Target: putative transcriptional regulator from Cyanophyceae

Target sequence: MKKMYCRLAVLMAEKDPQLSQRQLAEDTKLGVTTINRLFRNDFSRVDTHTIETLCLYFRCEIGDLFVLRKVE

Starting minibinder: GLSEAEFEAKELLASLFPEEAREFKDFFGRNASKLSRRSRREFFREMILIIESAERNGLSSKQAIKLIKNLFNVILNQ

Co-folded model of the target and the binder:
């Protein structure tokens, strides 16, 4: 079975390994809780604004931010 | 659980970027204690993804190991 998985940690590592979740929230004007839930993959819903904002920030496509992964 | 993700990540690194496997082993050996057990499991799960990204994008072995070290720092600083 495949589940949606957010690649936020990978994108942060690719952009700037010193970038904290708090700084990302500040840079994007997104809530720290929203960022943390995405980072931990503890979410069931994501606003389109959040998706758009993160994709613009990381200069990536939606498919770079979210993928389907097999759950074991 | 933890040993499976670690095994898979290490095998994938050795398969796709063999020249840097020793450097990773040394790096992780020196730094593993900085992460909790849960964070180490998270690290290896994400390491699989970053290795796949590096391979897909045609990165060199040196670029791949740099990204893996960057990932370690991202997880350490969460």

All structures and outcomes here are computed rather than measured, so read each binding effect as a prediction.

## Step 1: N70V

Q: Does N70V improve recognition of the target over the starting design, our first baseline?

A: No, predicted recognition worsens sharply. Binder Asn70, in helix 4, hydrogen-bonds to the backbone of target Ala13 and rests against Ala13 and Pro17. The variant has no reliable placement, perhaps because valine's side chain cannot donate a hydrogen bond. Asn70 stays.

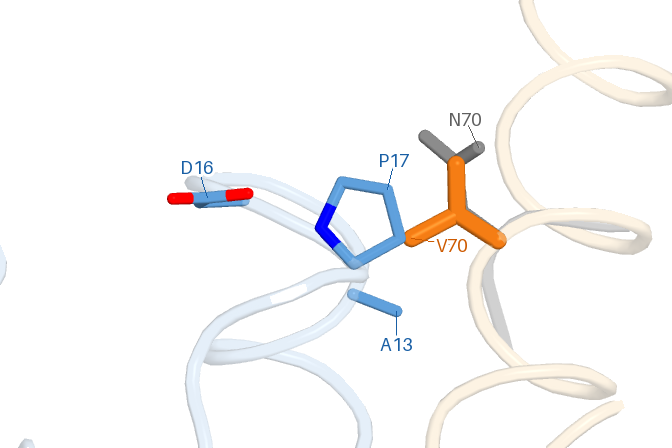
N70V overlaid on the earlier pose near target Ala13 and Pro17, with the old side chain gray, the new one orange and target residues blue. These views use one predicted model apiece and draw its polar contacts as dashes; only those that persist from model to model count as bonds in the text.

## Step 2: N70Y

Q: Can I order N70Y without worrying about losing binding?

A: No, binding is predicted to drop steeply, and no dependable complex emerges. Tyrosine can donate a hydrogen bond, but its rigid ring may fit poorly against target Ala13 and Pro17. The baseline stands.

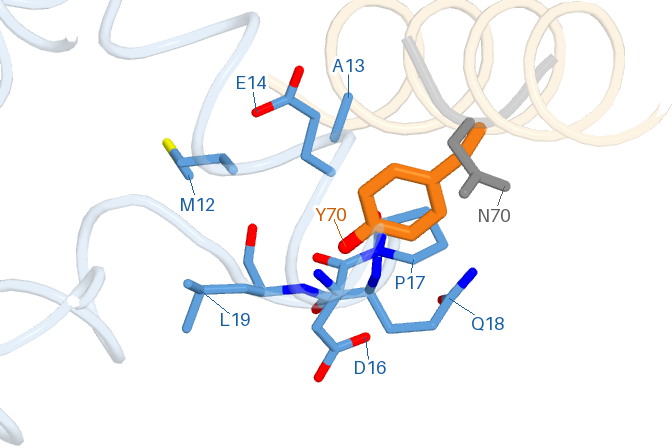
N70Y overlaid on the earlier pose near target Ala13, Glu14 and Pro17.

## Step 3: E8N

Q: True or false: E8N strengthens binding.

A: False; predicted binding weakens. Binder Glu8, in helix 1, has no consistent target contact here, and the variant's placement is uncertain, so contacts do not explain the loss. Glu8 stays.

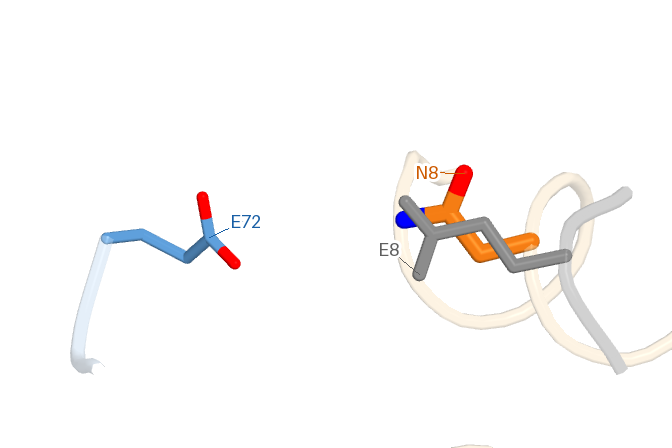
E8N with target Glu72.

## Step 4: L49E

Q: How does binding shift, if at all, with L49E?

A: Predicted binding hardly shifts. Binder Leu49, in helix 3, lies against target Tyr5, Val10 and Arg69. Glutamate keeps the Tyr5 contact and forms salt bridges with Arg7 and Arg69, but gives up Val10, while binder Leu71 loses target Ala13. The charge pairing may simply offset the lost packing. Leu49 stays.

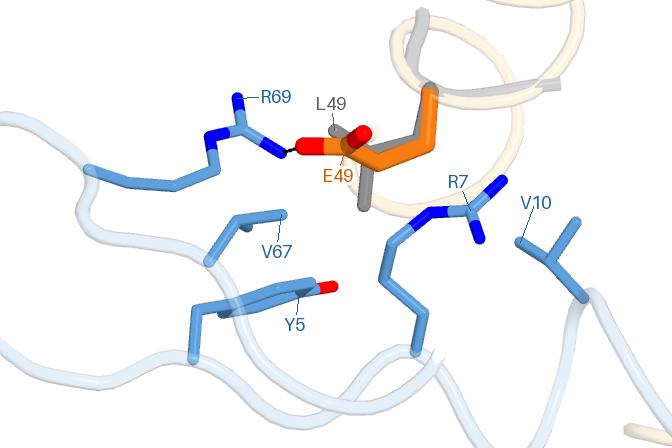
L49E with target Tyr5, Arg7, Val10 and Arg69.

## Step 5: L49H

Q: Does L49H favour or disfavour binding?

A: It strongly disfavours predicted binding, leaving no trustworthy bound arrangement. Histidine plausibly offers neither leucine's nonpolar fit against target Val10 nor glutamate's attraction to the nearby arginines. The baseline is unchanged.

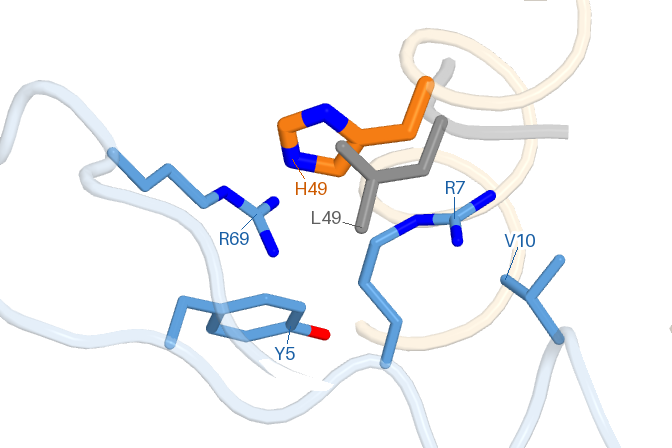
L49H with target Tyr5, Arg7, Val10 and Arg69.

## Step 6: Q78N

Q: Would Q78N bind more weakly than the baseline, or more strongly?

A: More strongly, the prediction says. Gln78, in the binder's terminal loop, touches only target Phe39. Asparagine keeps that contact, settles against Ser20 and Gln21, and hydrogen-bonds to the backbones of Leu19 and Gln21. Its own backbone also bonds to Gln21. Being one carbon shorter seems to align the amide with this stretch of the target. Q78N joins the baseline.

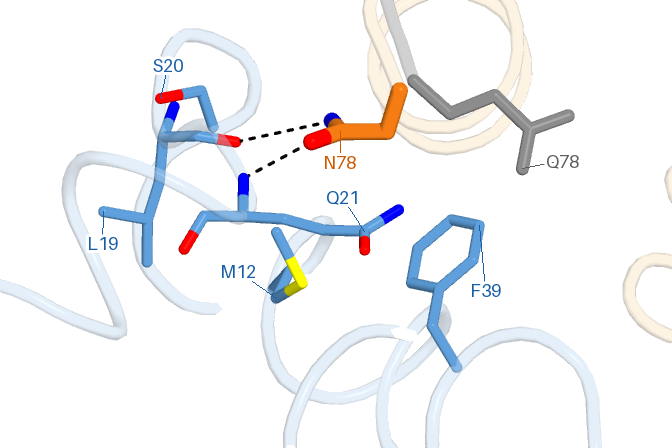
Q78N with target Leu19, Ser20, Gln21 and Phe39.

## Step 7: N70R

Q: Does N70R confer improved recognition of the target?

A: Yes, predicted recognition improves. In the current baseline, binder Asn70 touches target Ala13 and Pro17 without its earlier hydrogen bond. Arginine preserves both contacts and bonds to the backbones of Ala13 and Glu14. Its long, flexible side chain probably reaches carbonyls at the end of the target helix better than asparagine, valine or tyrosine can. N70R is carried forward.

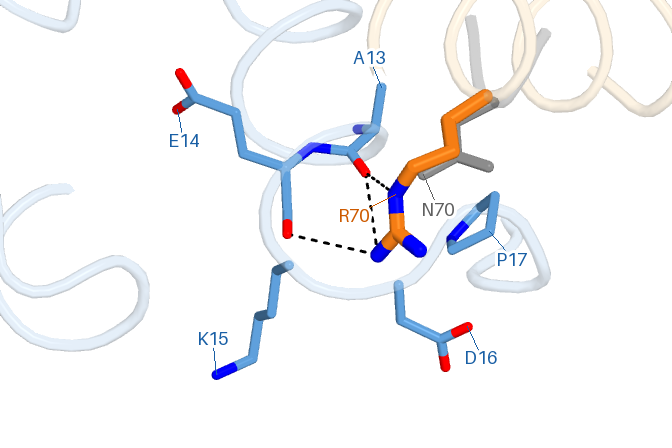
N70R with target Ala13, Glu14 and Pro17.

## Step 8: R45E and I50L

Q: Can I make R45E and I50L together without losing binding?

A: Yes, binding is expected to improve. In binder helix 3, Arg45 presses against the similarly charged target Arg69, whereas Glu45 makes no lasting contact, which may relieve repulsion. Leu50 touches target Val10 as isoleucine does.

Elsewhere, binder Glu42 and Glu52 gain salt bridges with target Arg40 and Arg69 respectively, and binder Ser53 hydrogen-bonds to target Arg7. Binder Glu46 loses target Tyr5 and Val10. Both substitutions are kept, though neither can be credited alone.

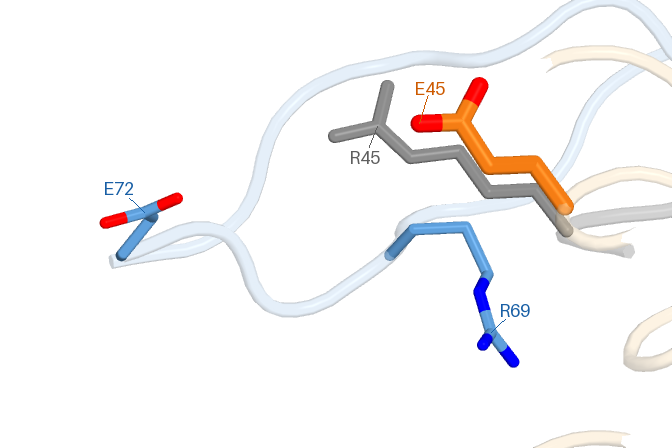
R45E with target Arg69 and Glu72.

## Step 9: N73Y

Q: True or false: N73Y strengthens binding.

A: False; modelled binding is essentially unchanged. Binder Asn73, in helix 4, only grazes target Pro17 and Gln18, and tyrosine merely brushes Pro17. The position seems too peripheral for a larger ring to help. Asn73 stays.

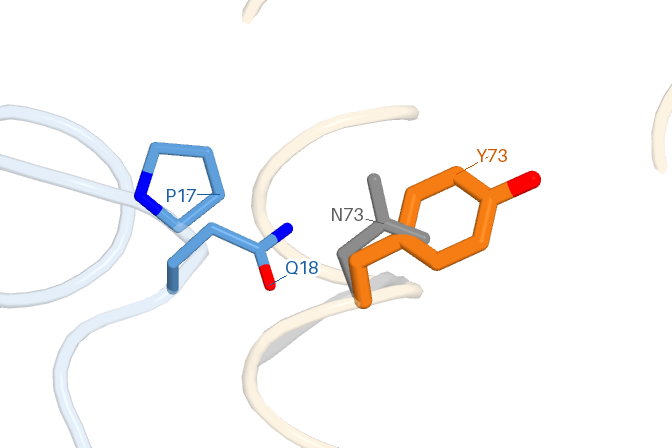
N73Y with target Pro17 and Gln18.

## Step 10: E4M and N78H

Q: How does binding shift, if at all, with E4M plus N78H?

A: Predicted binding shifts far downward, with no reliable docking. E4M removes a helix 1 charge near the similarly charged target Glu72. N78H replaces the amide that bonds to target Leu19 and Gln21 with a bulkier ring. Disrupting those bonds is a plausible cause, but the two effects cannot be separated. Neither substitution is kept.

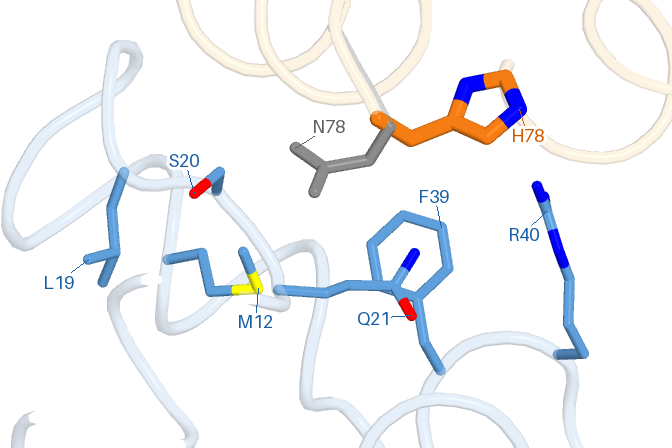
N78H overlaid on the earlier pose near target Leu19, Gln21 and Phe39.

## Step 11: I75V

Q: Does I75V favour or disfavour binding?

A: It disfavours predicted binding. Binder Ile75, in helix 4, lightly touches target Ala9 and Phe39. The smaller valine holds no steady contact, and binder Glu52 loses its salt bridge with target Arg69. Isoleucine's extra carbon may help seat the binder, and Ile75 stays.

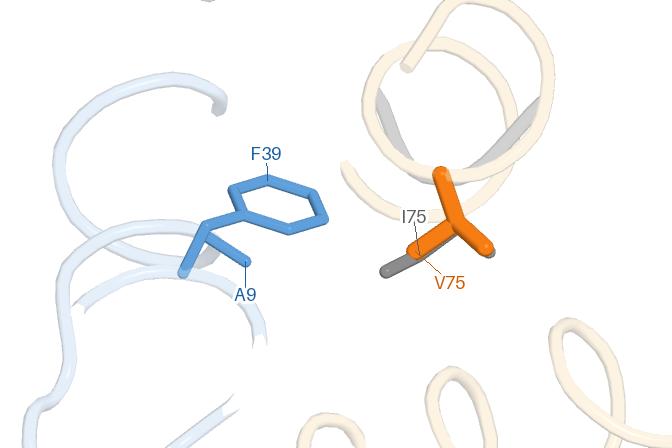
I75V with target Ala9 and Phe39.

## Step 12: R70N

Q: Would R70N bind more weakly than the baseline, or more strongly?

A: More weakly, by prediction. Asparagine still contacts target Ala13 and Pro17 and bonds to the Ala13 backbone, but the bond to Glu14 disappears. This supports the idea that arginine's reach matters. Arg70 stays.

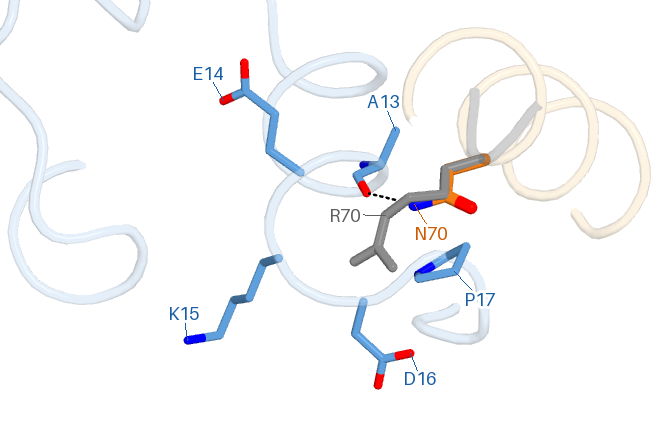
R70N with target Ala13, Glu14 and Pro17.

## Step 13: L71F

Q: Does L71F improve recognition of the target?

A: No, predicted recognition is far worse. Binder Leu71, in helix 4, nestles against target Ala9, Val10 and Ala13. These small side chains let the helices approach closely, probably leaving too little room for phenylalanine. The variant cannot be placed with confidence and is dropped.

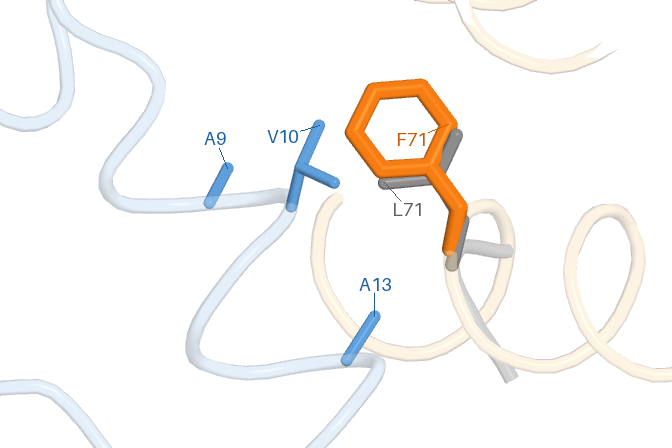
L71F with target Ala9, Val10 and Ala13.

## Step 14: I48V and N78Q

Q: Can I order I48V with N78Q and expect to retain binding?

A: No, predicted binding falls sharply, and the bound arrangement is uncertain. Binder Ile48, in helix 3, only skims target Arg69, while binder Asn78 bonds to target Leu19, Gln21 and Arg40. Step 6 suggests that restoring glutamine costs something, but I48V may contribute too. Both are discarded.

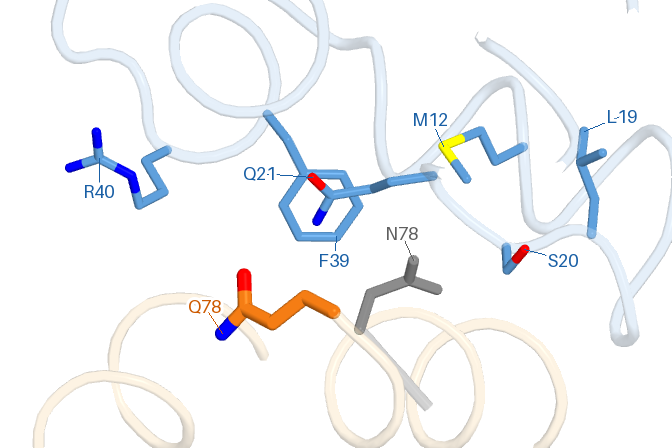
N78Q with target Leu19, Gln21, Phe39 and Arg40.

## Step 15: E46N

Q: True or false: E46N strengthens binding.

A: True, predicted binding improves greatly. Binder Glu46, in helix 3, leans on target Ala9, whereas asparagine just brushes Cys6, Ala9 and Val10. Binder Leu49 gains packing against target Tyr5, as does binder Glu52 against target Arg69, although binder Leu71 loses target Val10. A shorter, neutral side chain may spare the cost of holding a charge against this largely nonpolar patch. E46N enters the baseline.

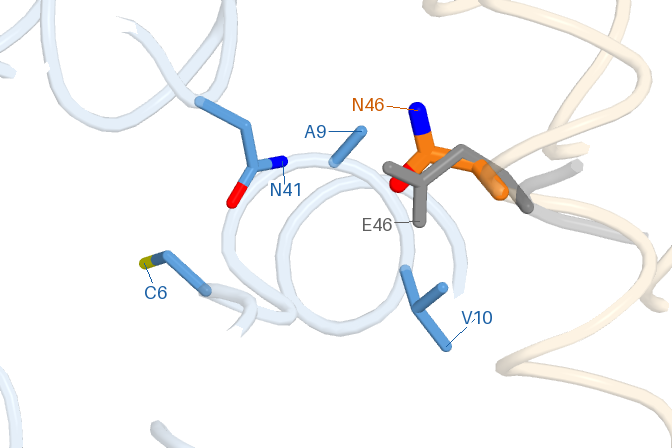
E46N with target Cys6, Ala9 and Val10.

## Step 16: E42D and L50N

Q: How does binding shift, if at all, with E42D plus L50N?

A: Computed binding shifts steeply downward. In binder helix 3, Asp42 loses glutamate's salt bridge with target Arg40, and Asn50 scarcely reaches target Val10, where leucine packs. Binder Glu52 also loses its packing against target Arg69, and binder Asn78 its backbone bond to Arg40. Shorter reach at 42 and added polarity at 50 could both matter. Neither is kept.

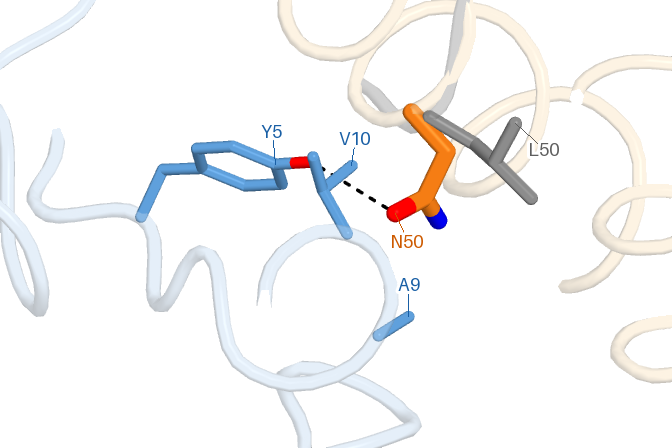
L50N near target Tyr5, Ala9 and Val10, with the old binder overlaid on the new pose.

## What this target wants

The best design carries R45E, E46N, I50L, N70R and Q78N. It is predicted to bind far better than the start, with a confidently modelled interface.

Final sequence: GLSEAEFEAKELLASLFPEEAREFKDFFGRNASKLSRRSRREFFENMILLIESAERNGLSSKQAIKLIKRLFNVILNN

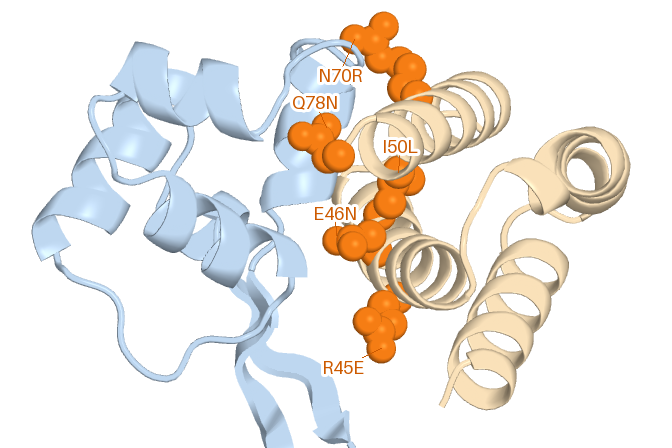
The final complex, with the target pale blue, the binder pale orange and side chains that differ from the start as orange spheres.

The predictions favour aliphatic side chains at the centre: binder Leu50, Leu71, Val74 and Ile75 together cover target Ala9, Val10, Met12, Ala13, Pro17 and Phe39. Beside them, binder position 46 does better with neutral asparagine than glutamate, and position 49 accepts leucine or glutamate against target Tyr5.

They also favour hydrogen-bond donors of suitable length for the target's backbone: a long arginine at binder position 70 for Ala13 and Glu14, and a short asparagine at 78 for Leu19 and Gln21. The target's arginines take acidic or polar partners, with binder Glu42 meeting Arg40, Glu8 and Glu52 meeting Arg69, and Ser53 meeting Arg7.

The predictions argue against histidine at binder position 49, valine or tyrosine at 70, phenylalanine at 71, valine at 75 and asparagine at 8. Evidence against arginine at 45, aspartate at 42, asparagine at 50 and histidine at 78 is less certain, because it comes only from paired substitutions.